# Fitting a minibinder to the tryptophan face of YoeB

A tryptophan, with its broad indole ring, marked the binding site on the putative mRNA interferase YoeB from Ilyomonas limi. The site also included a strand edge and a helical surface of nonpolar side chains, lysines and a tyrosine.

Target sequence: MHNLLFMPKVWEDIGWWIKNDLKTVKKIYSLLENCCQTPFTGTGQPEPLKANYSGYRSKRINLEHRIIYKVEANNIIIHSLH

Starting minibinder: MPEFDEEALDLALELIERMRERFEGRPISIEELAREFKNIAREIQRRFGDGPGAAQLVREFFEIVDELDLRERERRQ

Structure prediction before any mutation:
Amino acid sequence: MHNLLFMPKVWEDIGWWIKNDLKTVKKIYSLLENCCQTPFTGTGQPEPLKANYSGYRSKRINLEHRIIYKVEANNIIIHSLH
Amino acid sequence: MPEFDEEALDLALELIERMRERFEGRPISIEELAREFKNIAREIQRRFGDGPGAAQLVREFFEIVDELDLRERERRQ
Repeated sequence: MHNLLFMPKVWEDIGWWIKNDLKTVKKIYSLLENCCQTPFTGTGQPEPLKANYSGYRSKRINLEHRIIYKVEANNIIIHSLH
Repeated sequence: MPEFDEEALDLALELIERMRERFEGRPISIEELAREFKNIAREIQRRFGDGPGAAQLVREFFEIVDELDLRERERRQ
């Protein structure tokens, strides 16, 4: 099971969601747990990003927003929650 | 927009910034993240009591983490 490593932008994104749509934080939390347990499958319709961002993946938060993350040996690097 | 107490919401955002200071550059387990959200809820309760807008915000924060607590209980069974 992987741990989470939040890039600096992620803290801003969490604050934005708390202020603007706290209900969506529940979905984000569930997706983060799934990233730790099943980083390549599971919920959120995981997709590889473009080739110039090799190794990055995303999981869908809603129609307009995705979690952007990268899988490492022991950690899931969370790049964006927006 | 939810009708949260604005000062309680400001406290929640301040506590998120404190988390950033403690955890930036450092891995966080999903269990640690859940504990931090519970701590935010408890601190809002401590400073604002049972005011309706603050109580609602506290409830929402606890609901965020209840899914992890449920999954932990399922794993222990």

The 77-residue binder met the site with three helices and a loop. Helix 1 covered target Trp11 and Ile18, the following loop paired with the backbone of target Leu4, helix 2 rested on target Tyr29, and helix 3 reached target Leu22 and Lys26. All structures and changes in binding described here came from computation, not measurement.

Each design was made from the best one so far, called the reference. Residues belong to the binder unless identified as the target's.

## R20I/S29L

Arg20 in helix 1 lay against target Trp11, while loop residue Ser29 grazed target Asn3. The design scored far below the starting binder. Both replacements kept those partners, but contacts with target Phe6, Ile14 and Val25 were lost elsewhere, suggesting a wider disturbance of the packing.

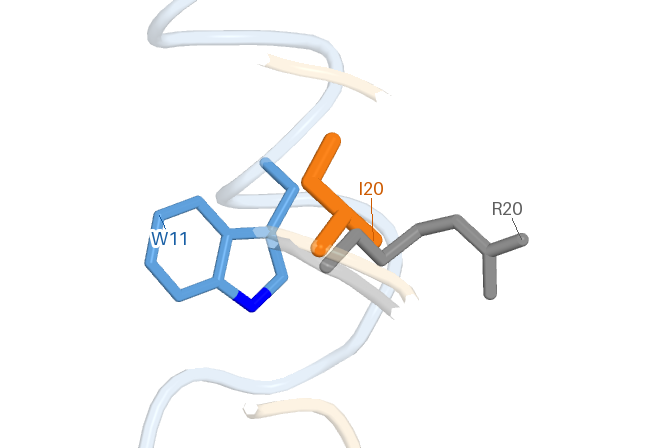
R20I beside target Trp11, with the old side chain gray, the new one orange and the target blue. The close-ups each come from a single predicted structure, whose polar contacts are dashed; the discussion ignores those that don't recur across predictions.

## M19S/I28M

Met19 in helix 1 touched target Trp11. Loop residue Ile28 made the backbone hydrogen bond to target Leu4 and rested on target Phe6 and Trp11. This pair was predicted to bind better and became the reference. Those contacts persisted, while Ile16 traded target Ile14 for Trp11 and Phe37 gained target Tyr29. Methionine, lacking isoleucine's branch near the backbone, may have fitted the aromatic rings more easily, though neither substitution was tested alone.

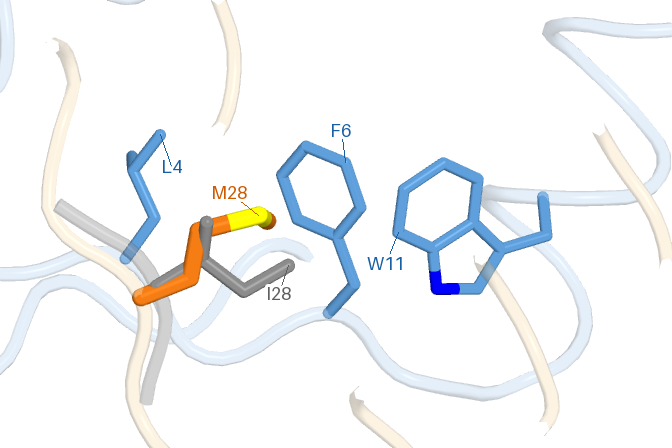
I28M with target Leu4, Phe6 and Trp11.

## I16V/F37W

Ile16 in helix 1 contacted target Trp11 and Ile18, and Phe37 in helix 2 spanned target Ile14, Val25 and Tyr29. Predicted binding was much worse. Val16 reached only target Ile14, which Trp37 had lost. Valine was perhaps too short, or tryptophan too bulky, for this shared space.

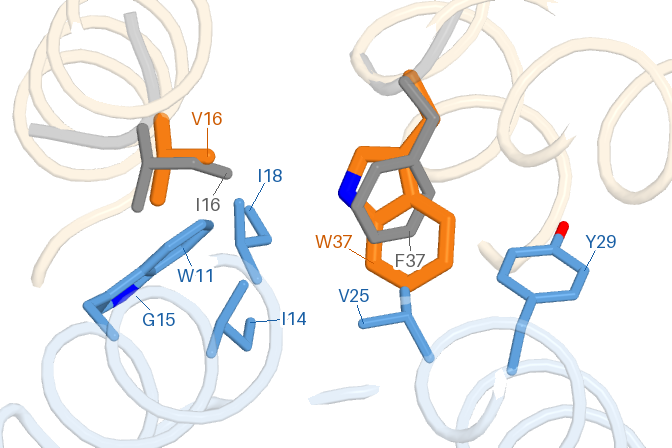
I16V/F37W among target Trp11, Ile14, Ile18, Val25 and Tyr29.

## F4I/M28Y

Phe4, in the opening loop, leaned on target Leu22, and Met28 sat against target Phe6 and Trp11. The result scored far below the reference. Ile4 scarcely reached its partner. Tyr28 preserved the loop's contacts, but Leu33, Phe37 and Val65 left target Tyr29, possibly because the rigid ring altered how the helices settled.

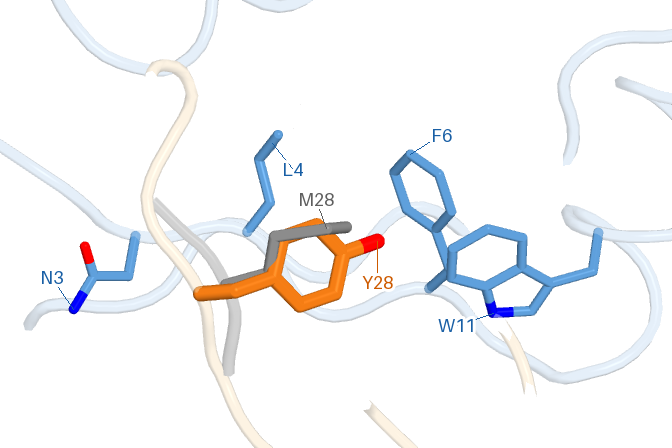
M28Y with target Asn3, Leu4, Phe6 and Trp11.

## L13A/F23I

In helix 1, Leu13 covered target Gly15 and Ile18, and Phe23 met target Trp11. With both replaced, the binder was predicted to bind worse. Ile23 retained its contact, whereas Ala13 touched target Lys19 instead. Glycine leaves a hollow on a helix, which alanine was probably too small to fill.

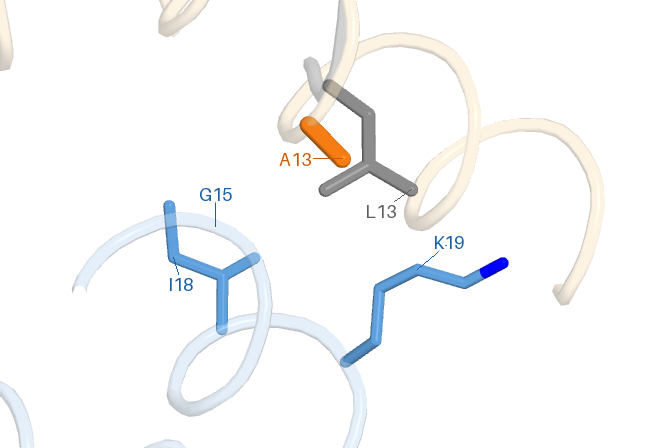
L13A near target Gly15, Ile18 and Lys19.

## M28R/F37M

These substitutions replaced Met28, beside target Phe6 and Trp11, and Phe37, among target Ile14, Val25 and Tyr29. They scored below the reference. Arg28 maintained the loop's contacts, but Met37 held only target Tyr29, and Ile30 lost target Tyr29 and Leu32. A charge in nonpolar surroundings or the missing ring could each have contributed.

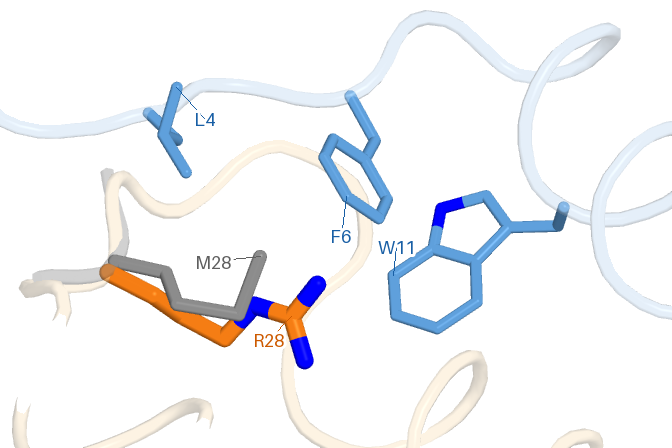
M28R against target Leu4, Phe6 and Trp11.

## F37Y/F61I

Phe37 faced target Ile14, Val25 and Tyr29, while Phe61 in helix 3 covered target Ile18 and Leu22. The design was predicted to bind far worse. The binder shifted, and although Tyr37 formed a hydrogen bond to target Tyr29, Ile61 made no lasting contact. The new bond apparently could not offset the lost nonpolar packing.

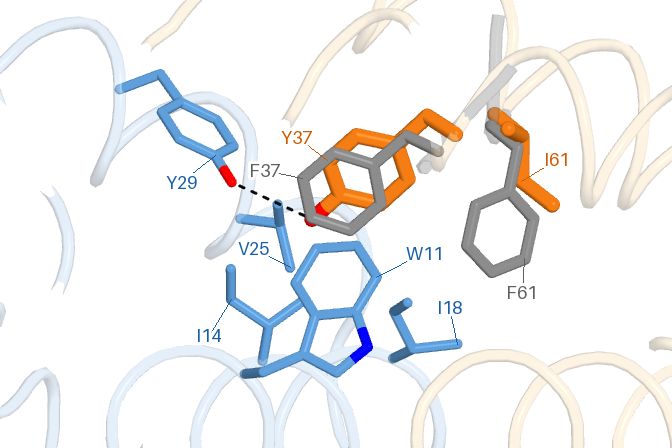
F37Y/F61I near target Trp11, Ile14, Ile18 and Tyr29, with the old binder overlaid on the new pose.

## L13P/M28S

Leu13 had lain over target Gly15 and Ile18, and Met28 had paired with target Leu4. This combination scored far below the reference. The binder moved, Pro13 only brushed target Gly15, and Ser28 hydrogen-bonded to target Trp11 and the backbone of target Phe6. Proline probably strained helix 1, while the small serine may have let the loop slip along the strand.

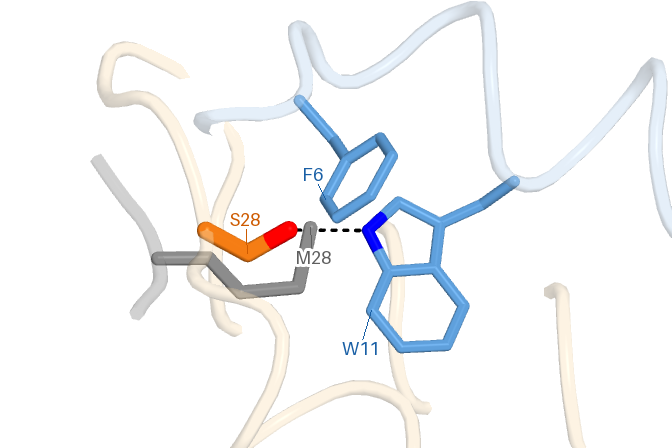
M28S with target Phe6 and Trp11, the old binder superimposed on the new pose.

## A34V/E60V

Ala34 in helix 2 abutted target Tyr29. Glu60 in helix 3 touched target Leu22 and formed a salt bridge with target Lys23. Much worse binding was predicted for the two valines. Val34 lost its contact, Val60 lost the bridge, and Leu33 left target Tyr29. Crowding by a branched side chain at position 34 was a plausible cause.

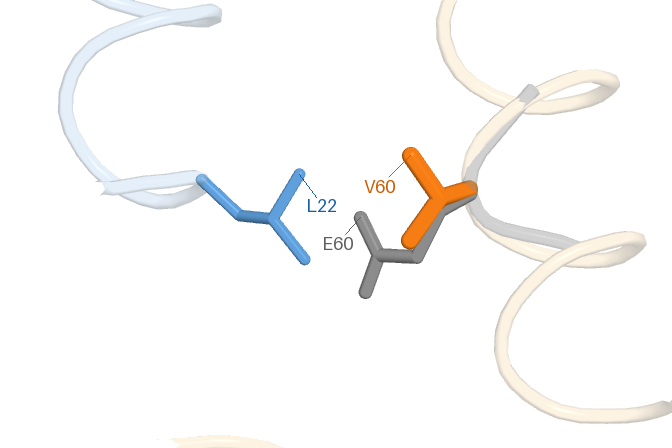
E60V beside target Leu22, with the old binder overlaid on the new pose.

## F61I/I64F

Along helix 3, Phe61 met target Ile18 and Leu22, and Ile64 met target Val25, Lys26 and Tyr29. Swapping the two scored below the reference. Phe64 kept the same partners, but Ile61 again lacked steady contact, suggesting that a ring one turn away could not replace the reach of Phe61.

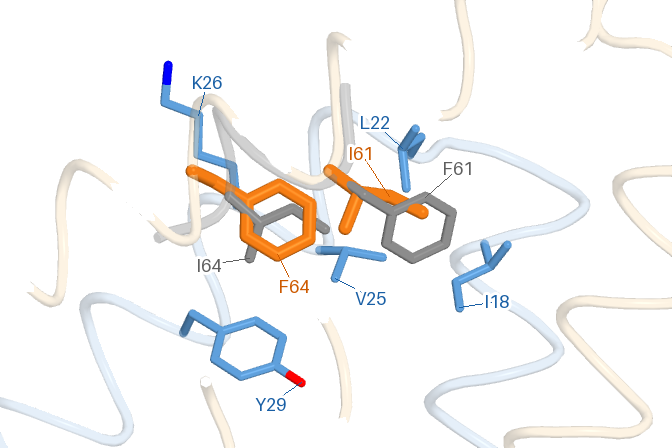
F61I/I64F facing target Ile18, Leu22, Val25, Lys26 and Tyr29.

## L9Y/M28L

Leu9 in helix 1 skimmed target Ile18, and Met28 adjoined target Phe6 and Trp11. The design scored about level with the reference, which was retained. Leu28 preserved the loop's interactions, and Tyr9 settled on target Ile18 and Lys19. However, Leu13 and Phe61 lost target Ile18, so gains and losses may have cancelled.

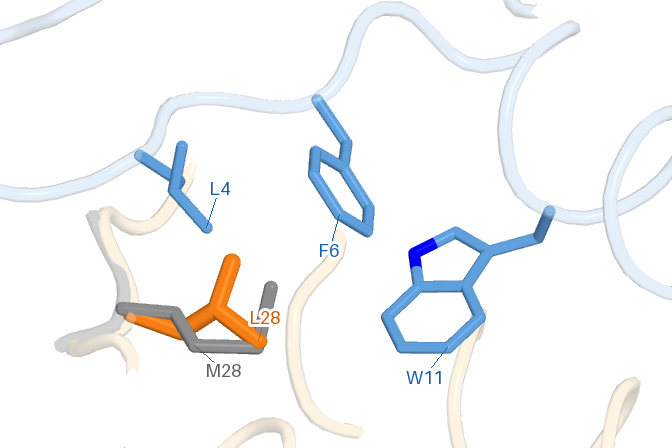
M28L with target Leu4, Phe6 and Trp11.

## G25P/P27R

In the loop after helix 1, Gly25 lightly touched target Leu5 and Pro27 rested on target Asn75. The altered binder was predicted to bind far worse. Its pose changed, leaving Pro25 without a steady partner and Arg27 just reaching target Leu5. The loop's shape may have depended on glycine's flexibility, proline's rigidity, or both.

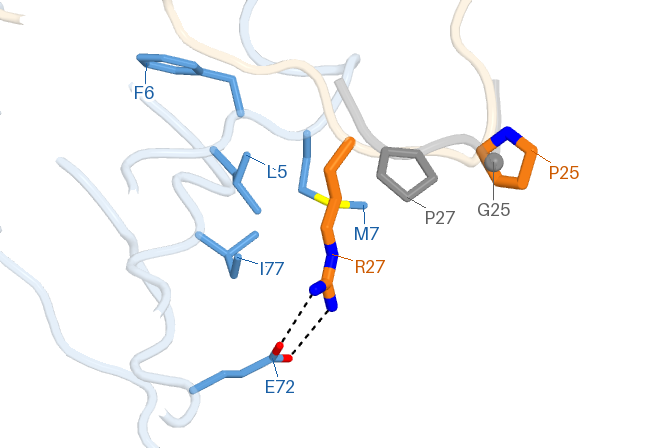
G25P/P27R near target Leu5, Phe6 and Met7, the old binder superimposed on the new pose.

## S29P/E67L

Ser29 in the loop and Glu67 in helix 3 made glancing contact with target Asn3 and Lys26, respectively. Their replacements scored below the reference. Pro29 remained marginal, Leu67 lay against target Lys26, and Ile16 exchanged target Trp11 for Ile14. These contacts did not clearly explain the decline.

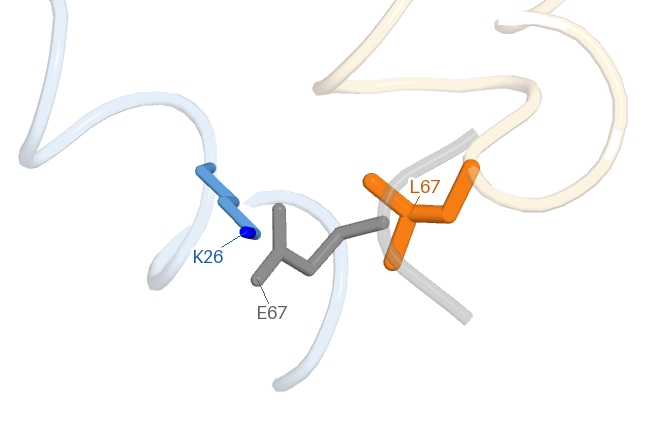
E67L beside target Lys26.

## E31V/L68R

Neither Glu31 in helix 2 nor Leu68 in helix 3 had a steady partner on the target. Predicted binding was essentially unchanged, and the reference stood. Val31 and Arg68 also stayed clear, which probably explained the tolerance.

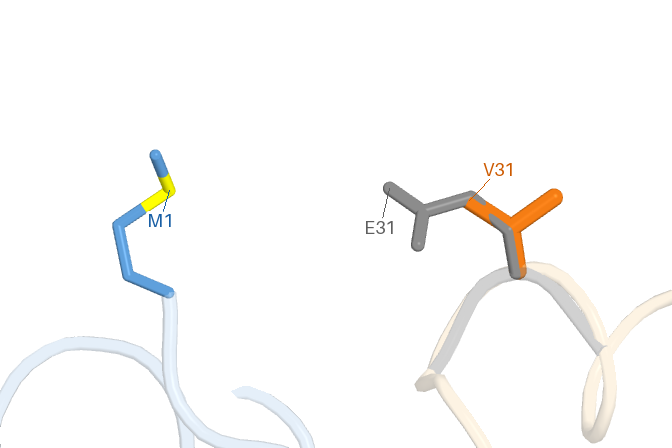
E31V with target Met1.

## E63F/V65F

On helix 3, Glu63 grazed target Lys26 and Val65 touched target Tyr29. The two phenylalanines scored below the reference. Each packed against its predecessor's partner, but Ile64 lost target Val25. The added bulk may have lifted that intervening residue from its seat.

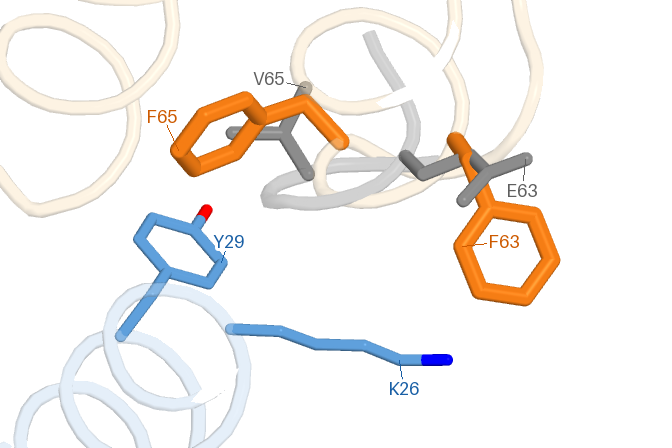
E63F/V65F against target Lys26 and Tyr29.

## F23Y/E60A

Phe23 bordered target Trp11, while Glu60 touched target Leu22 and paired with target Lys23. The design was predicted to bind about equally well and was not carried forward. Both packing contacts survived without the salt bridge. That bridge therefore seemed dispensable, pointing to position 34 as the likelier problem in A34V/E60V.

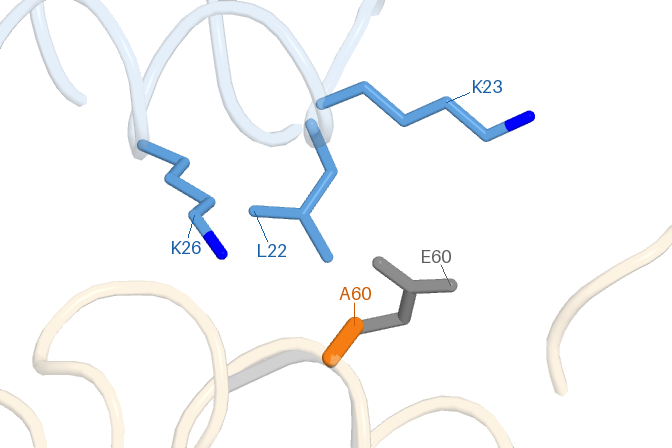
E60A near target Leu22, Lys23 and Lys26.

## R20L/L33M

Arg20 flanked target Trp11, and Leu33 in helix 2 reached target Phe6, Trp11 and Tyr29. Together the substitutions scored far below the reference. Leu20 kept its contact, but Met33 traded target Trp11 for Leu32, and Phe23 also lost the indole. Both designs lacking Arg20 fared badly, hinting that its long, cationic side chain suited the ring, although each carried another substitution.

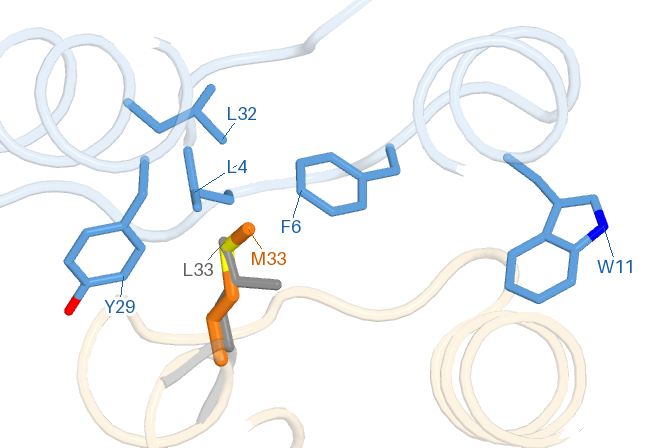
L33M among target Phe6, Trp11, Tyr29 and Leu32.

## I16L/L68Y

Ile16 lay against target Trp11 and Ile18, whereas Leu68 had no lasting contact. This design scored above the reference and replaced it. Leu16 met target Trp11 and Ile14, while Tyr68 reached target Tyr29, which also gained a hydrogen bond from the backbone of Ile30. Leucine's fit within a helix or tyrosine's longer reach may have helped, but their effects were not separated.

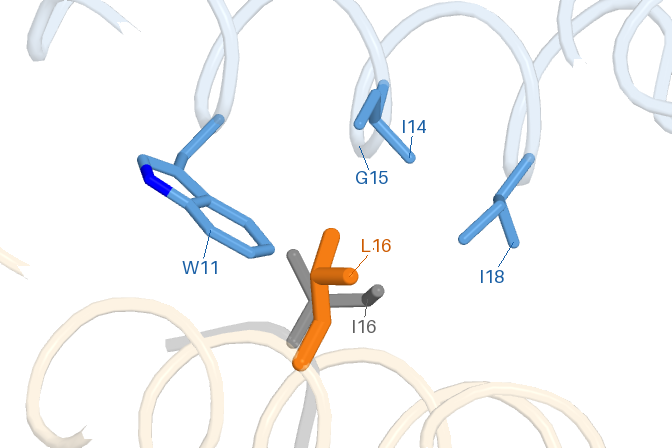
I16L with target Trp11, Ile14, Gly15 and Ile18.

## F4Y/I30P

Phe4 rested on target Leu22, and Ile30, at the start of helix 2, covered target Tyr29, Leu32 and Glu33. The pair scored on a par with the new reference and was not adopted. Tyr4 kept its partner. Pro30 packed against target Glu33 and Cys36 and retained a backbone hydrogen bond with target Tyr29. Proline was probably tolerated because a helix's first turn accommodates it well.

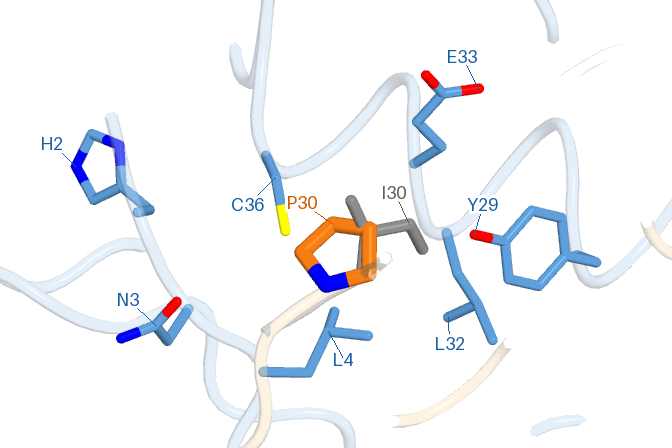
I30P near target Tyr29, Leu32, Glu33 and Cys36.

## The final design: I16L/M19S/I28M/L68Y

The best design combined M19S/I28M with I16L/L68Y and was predicted to bind far better than the starting binder. Its confidently modelled interface also included salt bridges from Asp66 and Glu67 to target Lys26, and from Arg71 to target Glu33.

Final sequence: MPEFDEEALDLALELLERSRERFEGRPMSIEELAREFKNIAREIQRRFGDGPGAAQLVREFFEIVDEYDLRERERRQ

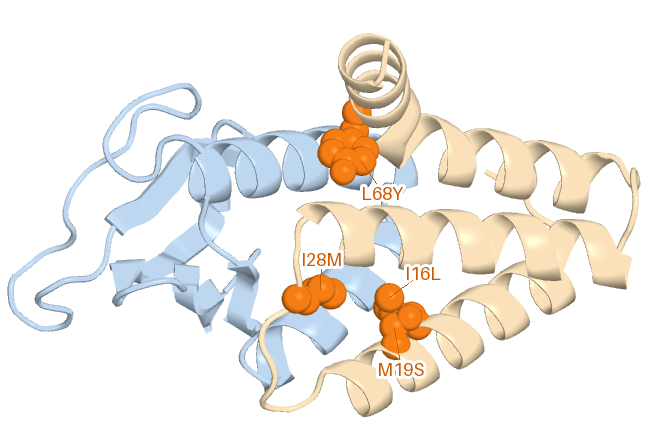
The final complex, with the target pale blue, the binder pale orange and the substituted side chains as orange spheres.

## What the predictions favored

The predictions favored closely fitted, largely nonpolar packing around target Trp11 and Tyr29. Because substitutions came in pairs, preferences at single positions remained inferences.

Around target Trp11, the preferred binder had leucine at 16, arginine at 20, and methionine or leucine at 28, whose backbone paired with target Leu4. Around target Tyr29, it had leucine at 33, a small alanine at 34, phenylalanine at 37, aliphatic residues at 64 and 65, and tyrosine at 68. Leu13 and Phe61 supplied the reach to cover target Ile18.

Positions 31 and 60 tolerated some change, as did the start of helix 2. The changes to avoid were shortening side chains at 13, 16 or 61, adding bulk at 34, 37 or 65, placing a polar or charged group at 28, and introducing proline into helix 1 or the loop after it. New contacts brought no predicted benefit when the central packing was given up to make them.